# Designing a nanobody against a Knr4/Smi1-like protein

The target is a Knr4/Smi1-like domain-containing protein: MVLCRTGSLQGAANSFHKHMDKPCKGGIQMHALPNRLEEVLKEDIYKREDKGQVNEVINRLGVEVSNTFREFYYRFAGPFWEVHVPYELLDIIDEENNIEYYTIIARKEHGFPNKYLVLTEMTANAVLVLDSVTDKVYSVNFEGGDELLLNGELKESWPTFYMFLKEYFKC

The starting nanobody, numbered sequentially rather than by an antibody scheme: QLQLVESGGGLVQAGGSMRLSCAASGSISKRAMGWHRQAPGKQRELVAAIGINDIEYDDSVKGRFTISRDNTKNTVYLQMNSLKVEDTAVYYCARATGADYDLYYWGQGTQVTVSS

Predicted complex (target, then binder):
Amino acid sequence: MVLCRTGSLQGAANSFHKHMDKPCKGGIQMHALPNRLEEVLKEDIYKREDKGQVNEVINRLGVEVSNTFREFYYRFAGPFWEVHVPYELLDIIDEENNIEYYTIIARKEHGFPNKYLVLTEMTANAVLVLDSVTDKVYSVNFEGGDELLLNGELKESWPTFYMFLKEYFKC
Amino acid sequence: QLQLVESGGGLVQAGGSMRLSCAASGSISKRAMGWHRQAPGKQRELVAAIGINDIEYDDSVKGRFTISRDNTKNTVYLQMNSLKVEDTAVYYCARATGADYDLYYWGQGTQVTVSS
């Protein structure tokens, strides 16, 4: 099994034994994010400058996240808006409206297990929720959908965060 | 408080062209922006919208109108070609607010009148 370290070739230095000169086949970086996403988000305003705060939020929330989730927020700073969806995709670090803030509200106000991360602003109608353990994304209607989610009866809207990003950005 | 100011409207003959501008007092980066219009006695309707990677047009204007944005100037444009009398309306620039699309920030509007 070949291990690739995130964001640095320095991680391979200790593997002088056999893997120093081999790139990871299939590129963990390539499978982590949809192919066209860098082109879609190429403007400097979308670039993440403070990657350390991303890890701090994930640690405070007490979750493990997929490589796709971590790499997306490492590279890109939200929030994000598109025409074909009725919601903002939140940034993980932002002054007011961020994933940590709404996740804590979901835990406190709606009894959500810690594994769930809230991806969008909590409105009267619906919210998008990531299951950090399975990487599934749900659309949760607070007129009963939250109960279905907690009972394990709500069907996911996307099987992975990767597939969610593909649809959100049409890439 | 964000302010949106439309300009460029006026009187034009059918078949003509006109370009509307919407200047914002604050950043419009990372926001969906759009143009709506309201003809006398009718409801306000979406004309065109632009996000990060997508653009949508009402069917009645496809191929004739082009929305664009310049984030460095905080400005959104609507290029209107092949104008028809039925395009006569007040045109409003809008920015989506938060998760509640019913609370768009709106400009004051600019009148477009297409004469036959």

All structures and binding effects described here are computed predictions, not measurements.

Candidate 1. I52V+Y101F ranks lower than the starting design, which remains the baseline. In the binder's CDR2, I52 rests against target L41, Y46 and F80, while its backbone hydrogen-bonds to target W81 and E82. In CDR3, Y101 lies against target W81 and P86. Valine is one carbon smaller and phenylalanine lacks the hydroxyl. Either loss could matter, but the candidate has no reliable modelled pose to show which.

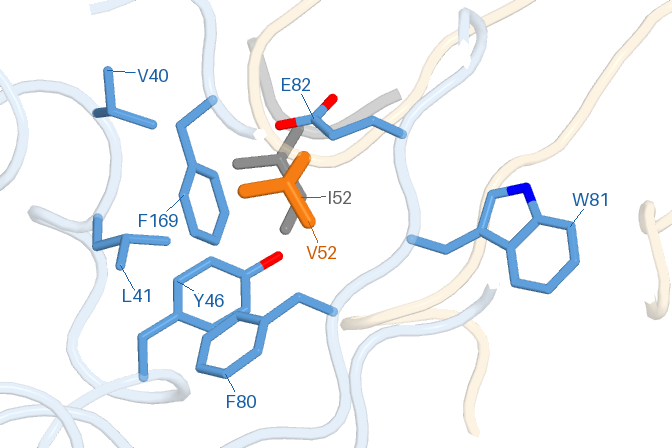
I52V beside target L41, Y46 and F80, with the old side chain in gray, the new one in orange and target residues in blue. In every panel, a dashed line is a polar contact in that particular model; some don't hold up in repeat predictions, and the text doesn't count them.

Candidate 2. A96S+G98M is disfavored by the calculation and is dropped. Both positions are in CDR3, where A96 contacts target W81 and G98 only grazes target W81 and E121. Serine brings a polar group to an aromatic surface, and methionine replaces a flexible glycine with a long side chain. These are plausible costs, though the new contacts are uncertain.

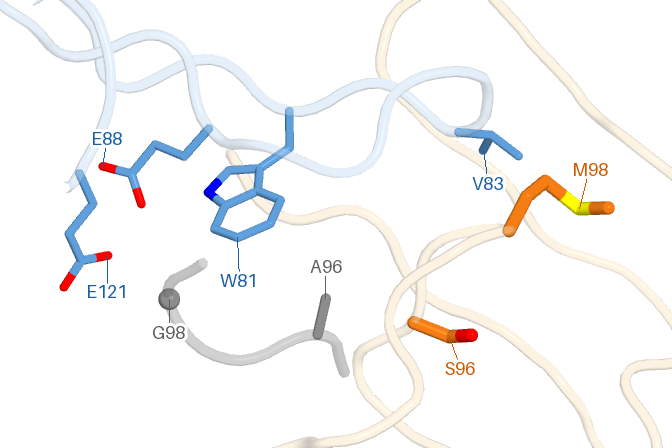
A96S+G98M overlaid on the baseline pose, near target W81, V83, E88 and E121.

Candidate 3. A32Y+I52V+N53S ranks far lower, leaving the baseline unchanged. Binder A32, in CDR1, sits just at the edge of target W81 and E82. Binder N53, in CDR2, touches target V40 and hydrogen-bonds to the backbone of target F169. Tyrosine may be too large for position 32, but with two CDR2 side chains also shortened and no dependable pose, the cause stays open.

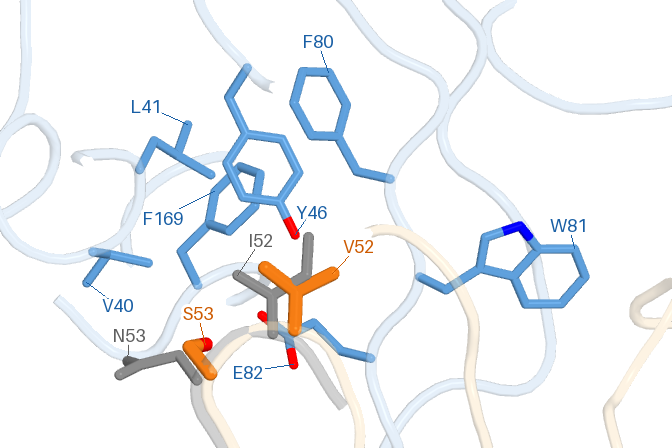
I52V and N53S overlaid on the baseline pose, among target V40, Y46, E82 and F169.

Candidate 4. The calculation strongly disfavors R31Y+I52V+N53R. In the baseline, R31 of CDR1 lies against target W81, a contact that an aromatic ring could in principle also make. Arginine at binder position 53 is much longer than asparagine and may not fit beside target V40 and F169. The complex is too uncertain to check either idea.

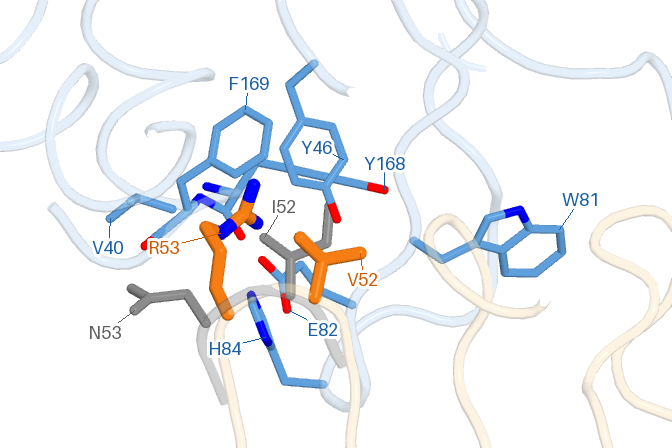
I52V and N53R placed on the baseline pose, with target V40, Y46, E82 and F169.

Candidate 5. N53Y+Y101P also ranks far lower. It puts a bulky ring where binder N53 bonds to the target backbone, and removes the CDR3 ring that meets target W81 and P86. Proline restricts the loop's backbone as well. Crowding and a reshaped loop are both possible, although no trustworthy pose emerges.

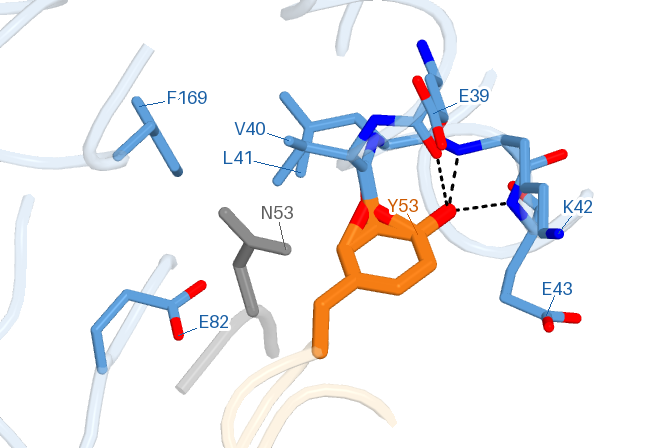
N53Y near target V40, L41, E82 and F169.

Candidate 6. R31S+I52L is heavily disfavored. Serine offers much less surface to target W81 than binder R31 does. Leucine matches isoleucine in size but branches farther from the backbone, so it may fit differently against target L41, Y46 and F80. The nanobody cannot be placed with confidence, and the two effects cannot be separated.

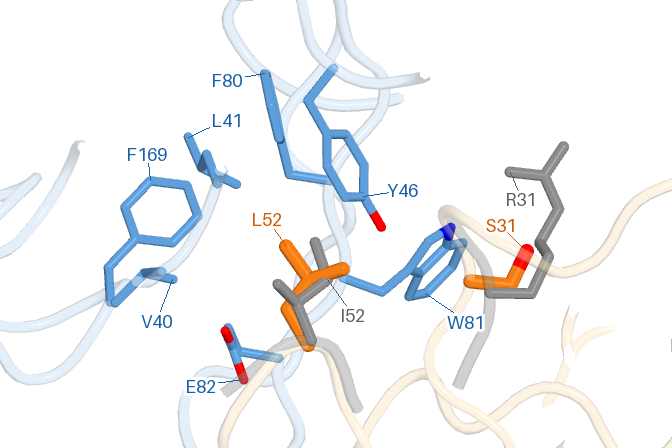
R31S+I52L with target L41, Y46, F80 and W81.

Candidate 7. I52F+A99N ranks far below the baseline. Phenylalanine keeps binder position 52 hydrophobic, but its rigid ring may be too broad for the patch around target Y46 and F80. In CDR3, asparagine replaces the small alanine that touches target T123. Where either new side chain settles is unresolved.

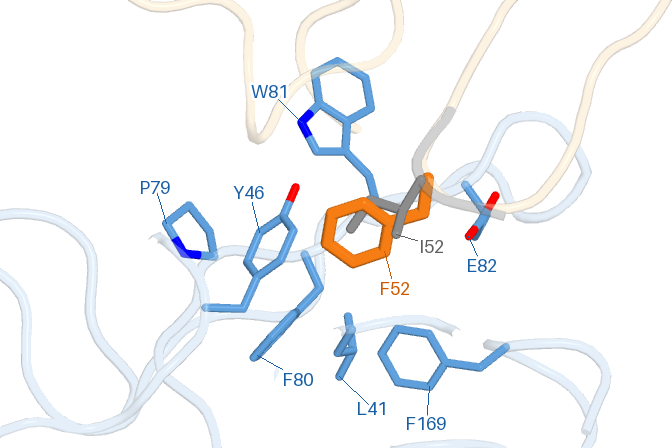
I52F among target L41, Y46, P79 and F80.

Candidate 8. A32F+I52V+N53S is strongly disfavored by the calculation. It differs from candidate 3 by a single hydroxyl at binder position 32 and likewise yields no reliable complex. Removing that polar group does not rescue the combination, which leaves the ring's bulk near target W81 and E82, or the CDR2 substitutions, as suspects.

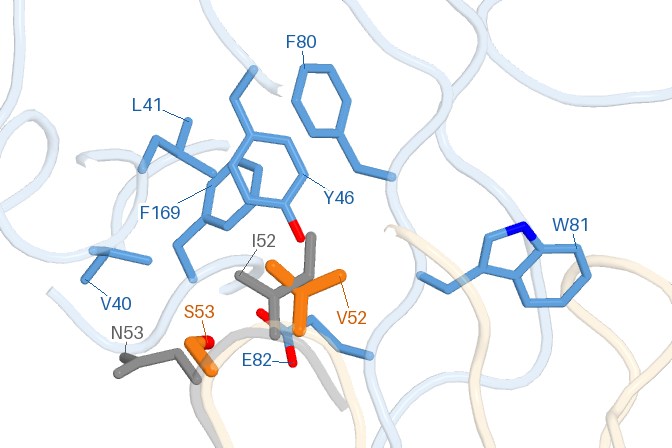
I52V and N53S superimposed on the baseline pose, near target V40, L41, F80 and E82.

Candidate 9. G51K+Y101D ranks much lower. Binder G51, in CDR2, makes only glancing contact with target W81, E82 and V83, and there may be little room there for lysine. Aspartate at binder position 101 puts a charge where a ring meets the largely nonpolar target W81 and P86. Both readings rest on the baseline structure, since the candidate's own is uncertain.

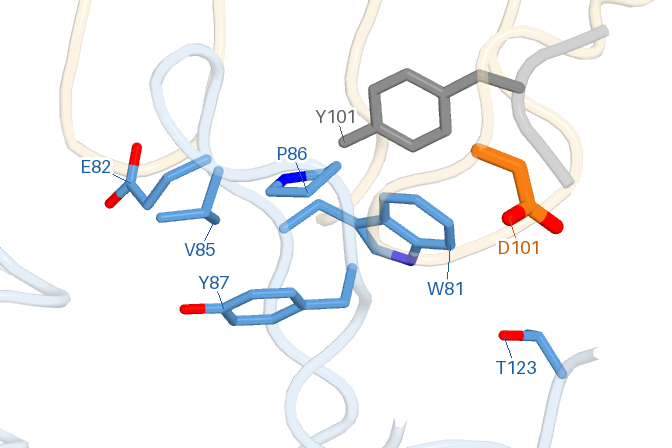
Y101D overlaid on the baseline pose, beside target W81, V85, P86 and Y87.

Candidate 10. I52V+A96L is strongly disfavored, so the starting design is still the baseline. Valine trims the binder's contact with the hydrophobic patch around target Y46, at least on paper, while leucine adds bulk where binder A96 already touches target W81. No credible pose results. Every candidate carrying I52V so far ranks lower, though none tests it alone.

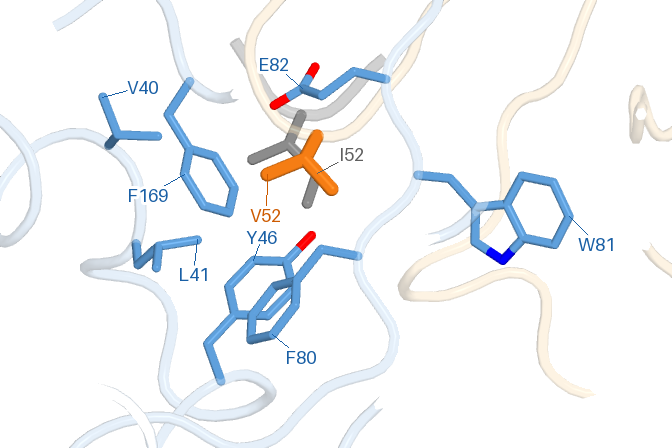
I52V with target L41, Y46, F80 and F169.

Candidate 11. A32V+N53S ranks higher and becomes the baseline. Binder V32 now sits against target W81, E82 and V83, a stretch that alanine hardly reaches. Binder S53 keeps the contact with target V40 and the hydrogen bonds to target E82 and F169, and its hydroxyl adds another bond to E82. Nearby, binder D54 loses its hydrogen bond to the side chain of target H84. Modest hydrophobic bulk and a short polar group seem to suit these sites, but neither can claim the gain alone. Evidently N53S is tolerable, which points to the aromatic rings or I52V in candidates 3 and 8.

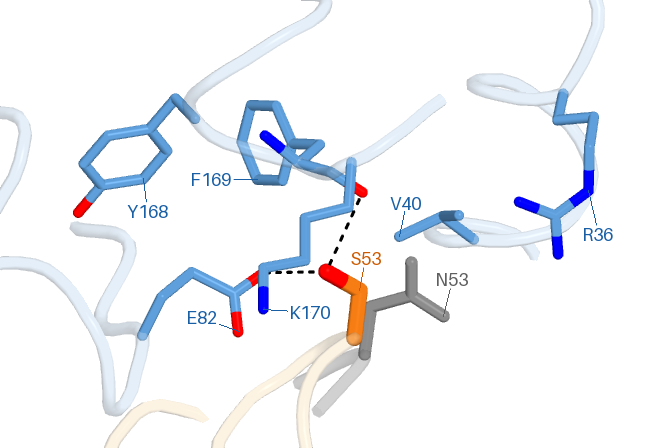
N53S beside target V40, E82 and F169.

Candidate 12. S29A+R31Y+Y101F is favored by the calculation, and all three substitutions carry forward. In CDR1, A29 retains the contact with target I45 and the backbone hydrogen bond to target Y46, and now also nestles against Y46. Binder Y31 takes over from arginine against target W81. Binder Y101 only brushes target N125 in the preceding baseline, whereas F101 meets target W81, V85 and P86. Elsewhere, binder K30's hydrogen bond to target W81 becomes a backbone-to-backbone one, framework N71 gains a bond to target Y46, and binder I52 loses touch with target L41. A better match between nonpolar surfaces may explain the combined gain.

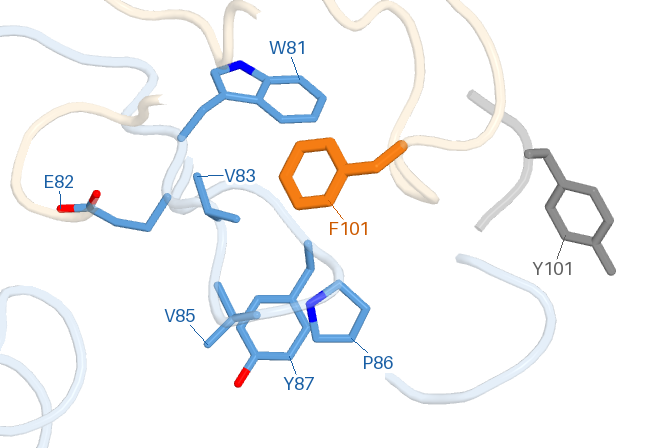
Y101F near target W81, V85 and P86, with the earlier binder overlaid on this candidate's pose.

Candidate 13. A29D+I52L ranks far lower than this new baseline and is discarded. Aspartate brings a charge to the spot where binder A29 meets target I45 and Y46, and burying it there would probably be costly. Leucine again changes the shape presented to target Y46 and F80, as in candidate 6. No dependable structure shows which matters more.

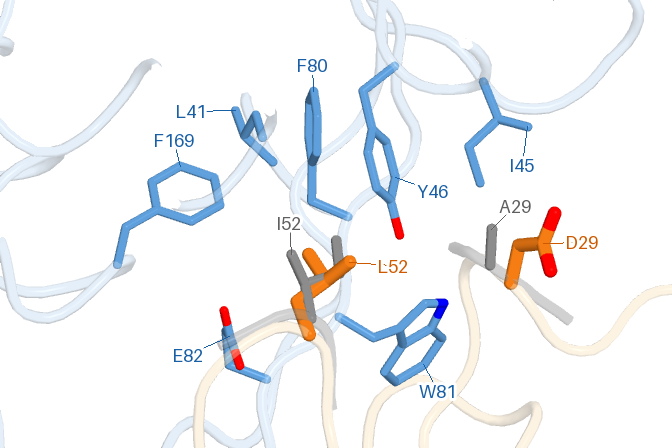
A29D+I52L with target I45, Y46 and F80.

Candidate 14. The calculation heavily disfavors A29F+S53K. Both substitutions put large side chains where small ones already reach the target. Phenylalanine may crowd target I45 and Y46. Lysine might seem a natural partner for target E82, but it is probably too long to reproduce serine's close hydrogen bonds. The new contacts cannot be assigned.

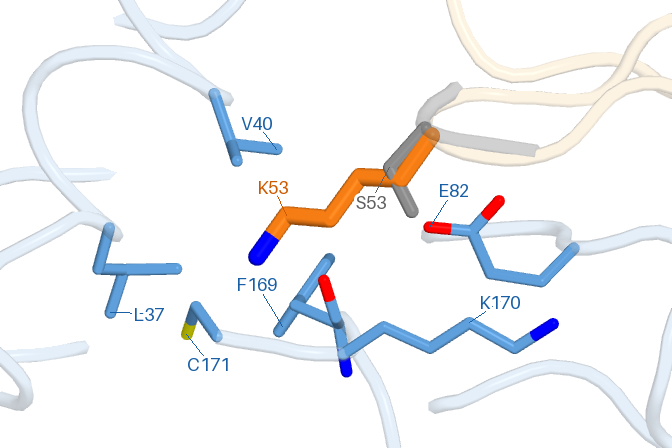
S53K placed on the baseline pose, near target V40, E82, F169 and K170.

Candidate 15. A99Y+L103R ranks higher and is adopted as the baseline. In CDR3, A99 only skims the target, while Y99 lies against target V85 and P86. Binder L103 has no steady partner, while R103 forms a salt bridge with target E121. A ring suits the nonpolar valine and proline, and a positive charge complements the glutamate. Either or both may account for the improvement, since each engages a position that was contributing little.

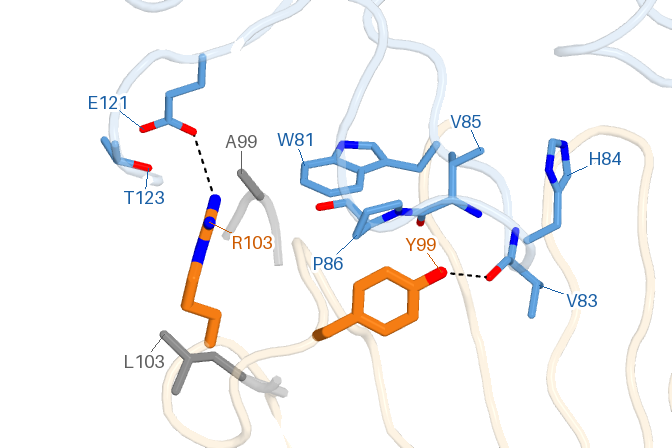
A99Y+L103R near target V85, P86 and E121, with the earlier binder overlaid on this candidate's pose.

Candidate 16. I50Y+D54M+Y99I is strongly disfavored and is not kept. Binder D54, in CDR2, sits close to the like-charged target E82, but it also hydrogen-bonds to the backbone of target V83 and H84. Methionine would remove those bonds along with the repulsion. Tyrosine enlarges binder position 50, which scarcely reaches target V83, and isoleucine removes the ring against target V85 and P86. Without a reliable pose, any of these could be responsible.

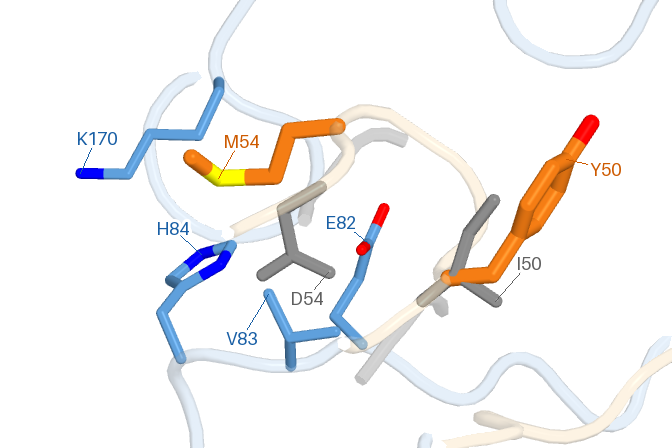
I50Y and D54M with target E82, V83, H84 and K170.

Candidate 17. V32I+S53E ranks far lower. Glutamate replaces the binder hydroxyl that bonds to target E82, so repulsion between the two acids is a reasonable guess. Isoleucine may also overfill the space that binder V32 occupies beside target W81, E82 and V83. The predicted arrangement is too doubtful to confirm either.

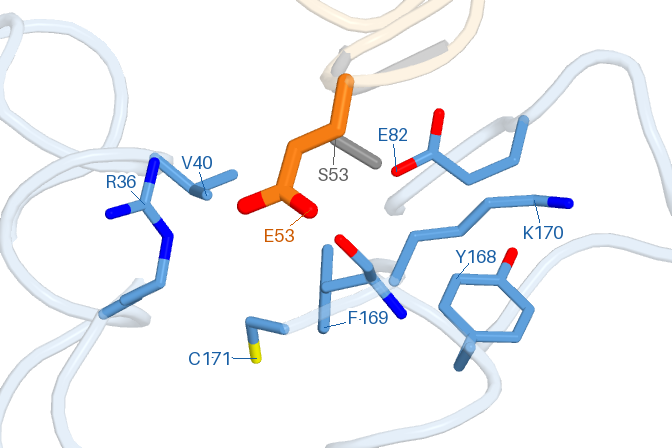
S53E overlaid on the baseline pose, among target R36, V40, E82 and F169.

Candidate 18. I52V+D54E+D102G is heavily disfavored by the calculation, and the baseline stands. Valine shrinks a binder side chain that now contacts target Y46, F80 and F169. Glutamate keeps the charge of binder D54, but its extra length may misalign the bonds to the target backbone. Binder D102, in CDR3, has no steady target contact, so any effect of glycine might come through loop flexibility. The candidate's own contacts are unresolved.

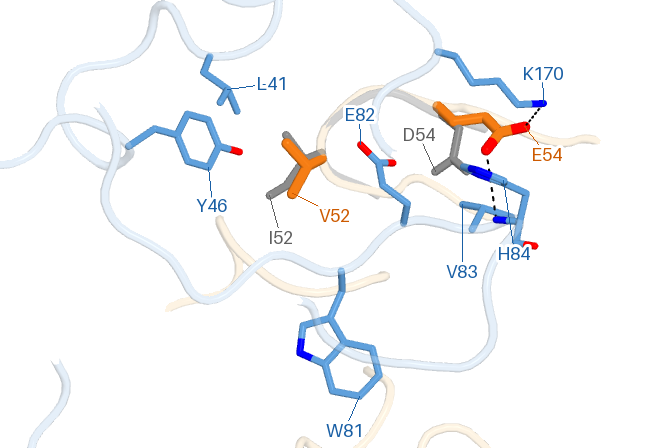
I52V and D54E beside target Y46, E82, V83 and H84.

The best design overall is candidate 15, which carries S29A+R31Y+A32V+N53S+A99Y+Y101F+L103R. It ranks far higher than the start, and its interface is predicted with moderate confidence.

Its sequence: QLQLVESGGGLVQAGGSMRLSCAASGSIAKYVMGWHRQAPGKQRELVAAIGISDIEYDDSVKGRFTISRDNTKNTVYLQMNSLKVEDTAVYYCARATGYDFDRYYWGQGTQVTVSS

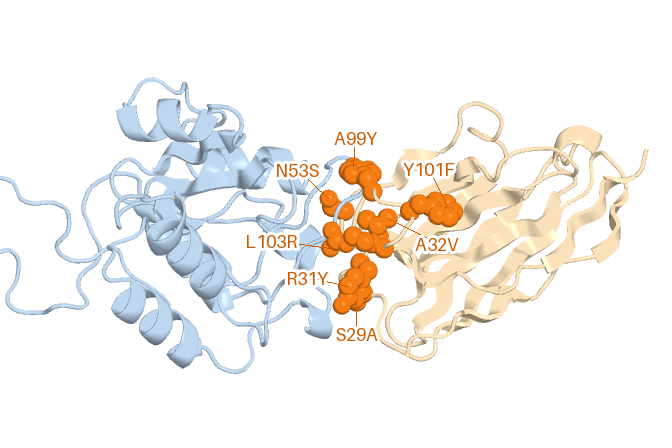
The whole final complex, with the target in pale blue, the binder in pale orange and side chains that differ from the start as orange spheres.

The predictions favor a binder built around the target loop from G78 to P86. Binder K30 and I52 form backbone hydrogen bonds with target W81, while binder Y31, V32 and T97 gather around that tryptophan. In CDR1, the preferred design has a small alanine at position 29 against target I45 and Y46, and a compact valine at 32. Candidates with a charge or ring at 29, or anything larger than valine at 32, rank far lower. Framework N71 adds hydrogen bonds to target E43 and Y46.

In CDR2, the calculation favors isoleucine at 52 against target Y46, F80 and F169, a small hydrogen-bonding serine at 53 beside target E82, and aspartate at 54 facing the backbone of target V83 and H84. Every candidate that replaces binder I52 or D54, even conservatively, is disfavored, as is every one with a large or charged residue at 53. These look like changes to avoid, although each comes with other substitutions.

In CDR3, the predictions favor a ring at 99 against target V85 and P86, together with a positive charge at 103 for target E121. Binder F101 is retained but is not among the final model's main contacts. Overall, predicted binding improves when the CDR2 hydrogen bonds to the target backbone are preserved and lightly engaged positions gain side chains that match the neighboring target surface.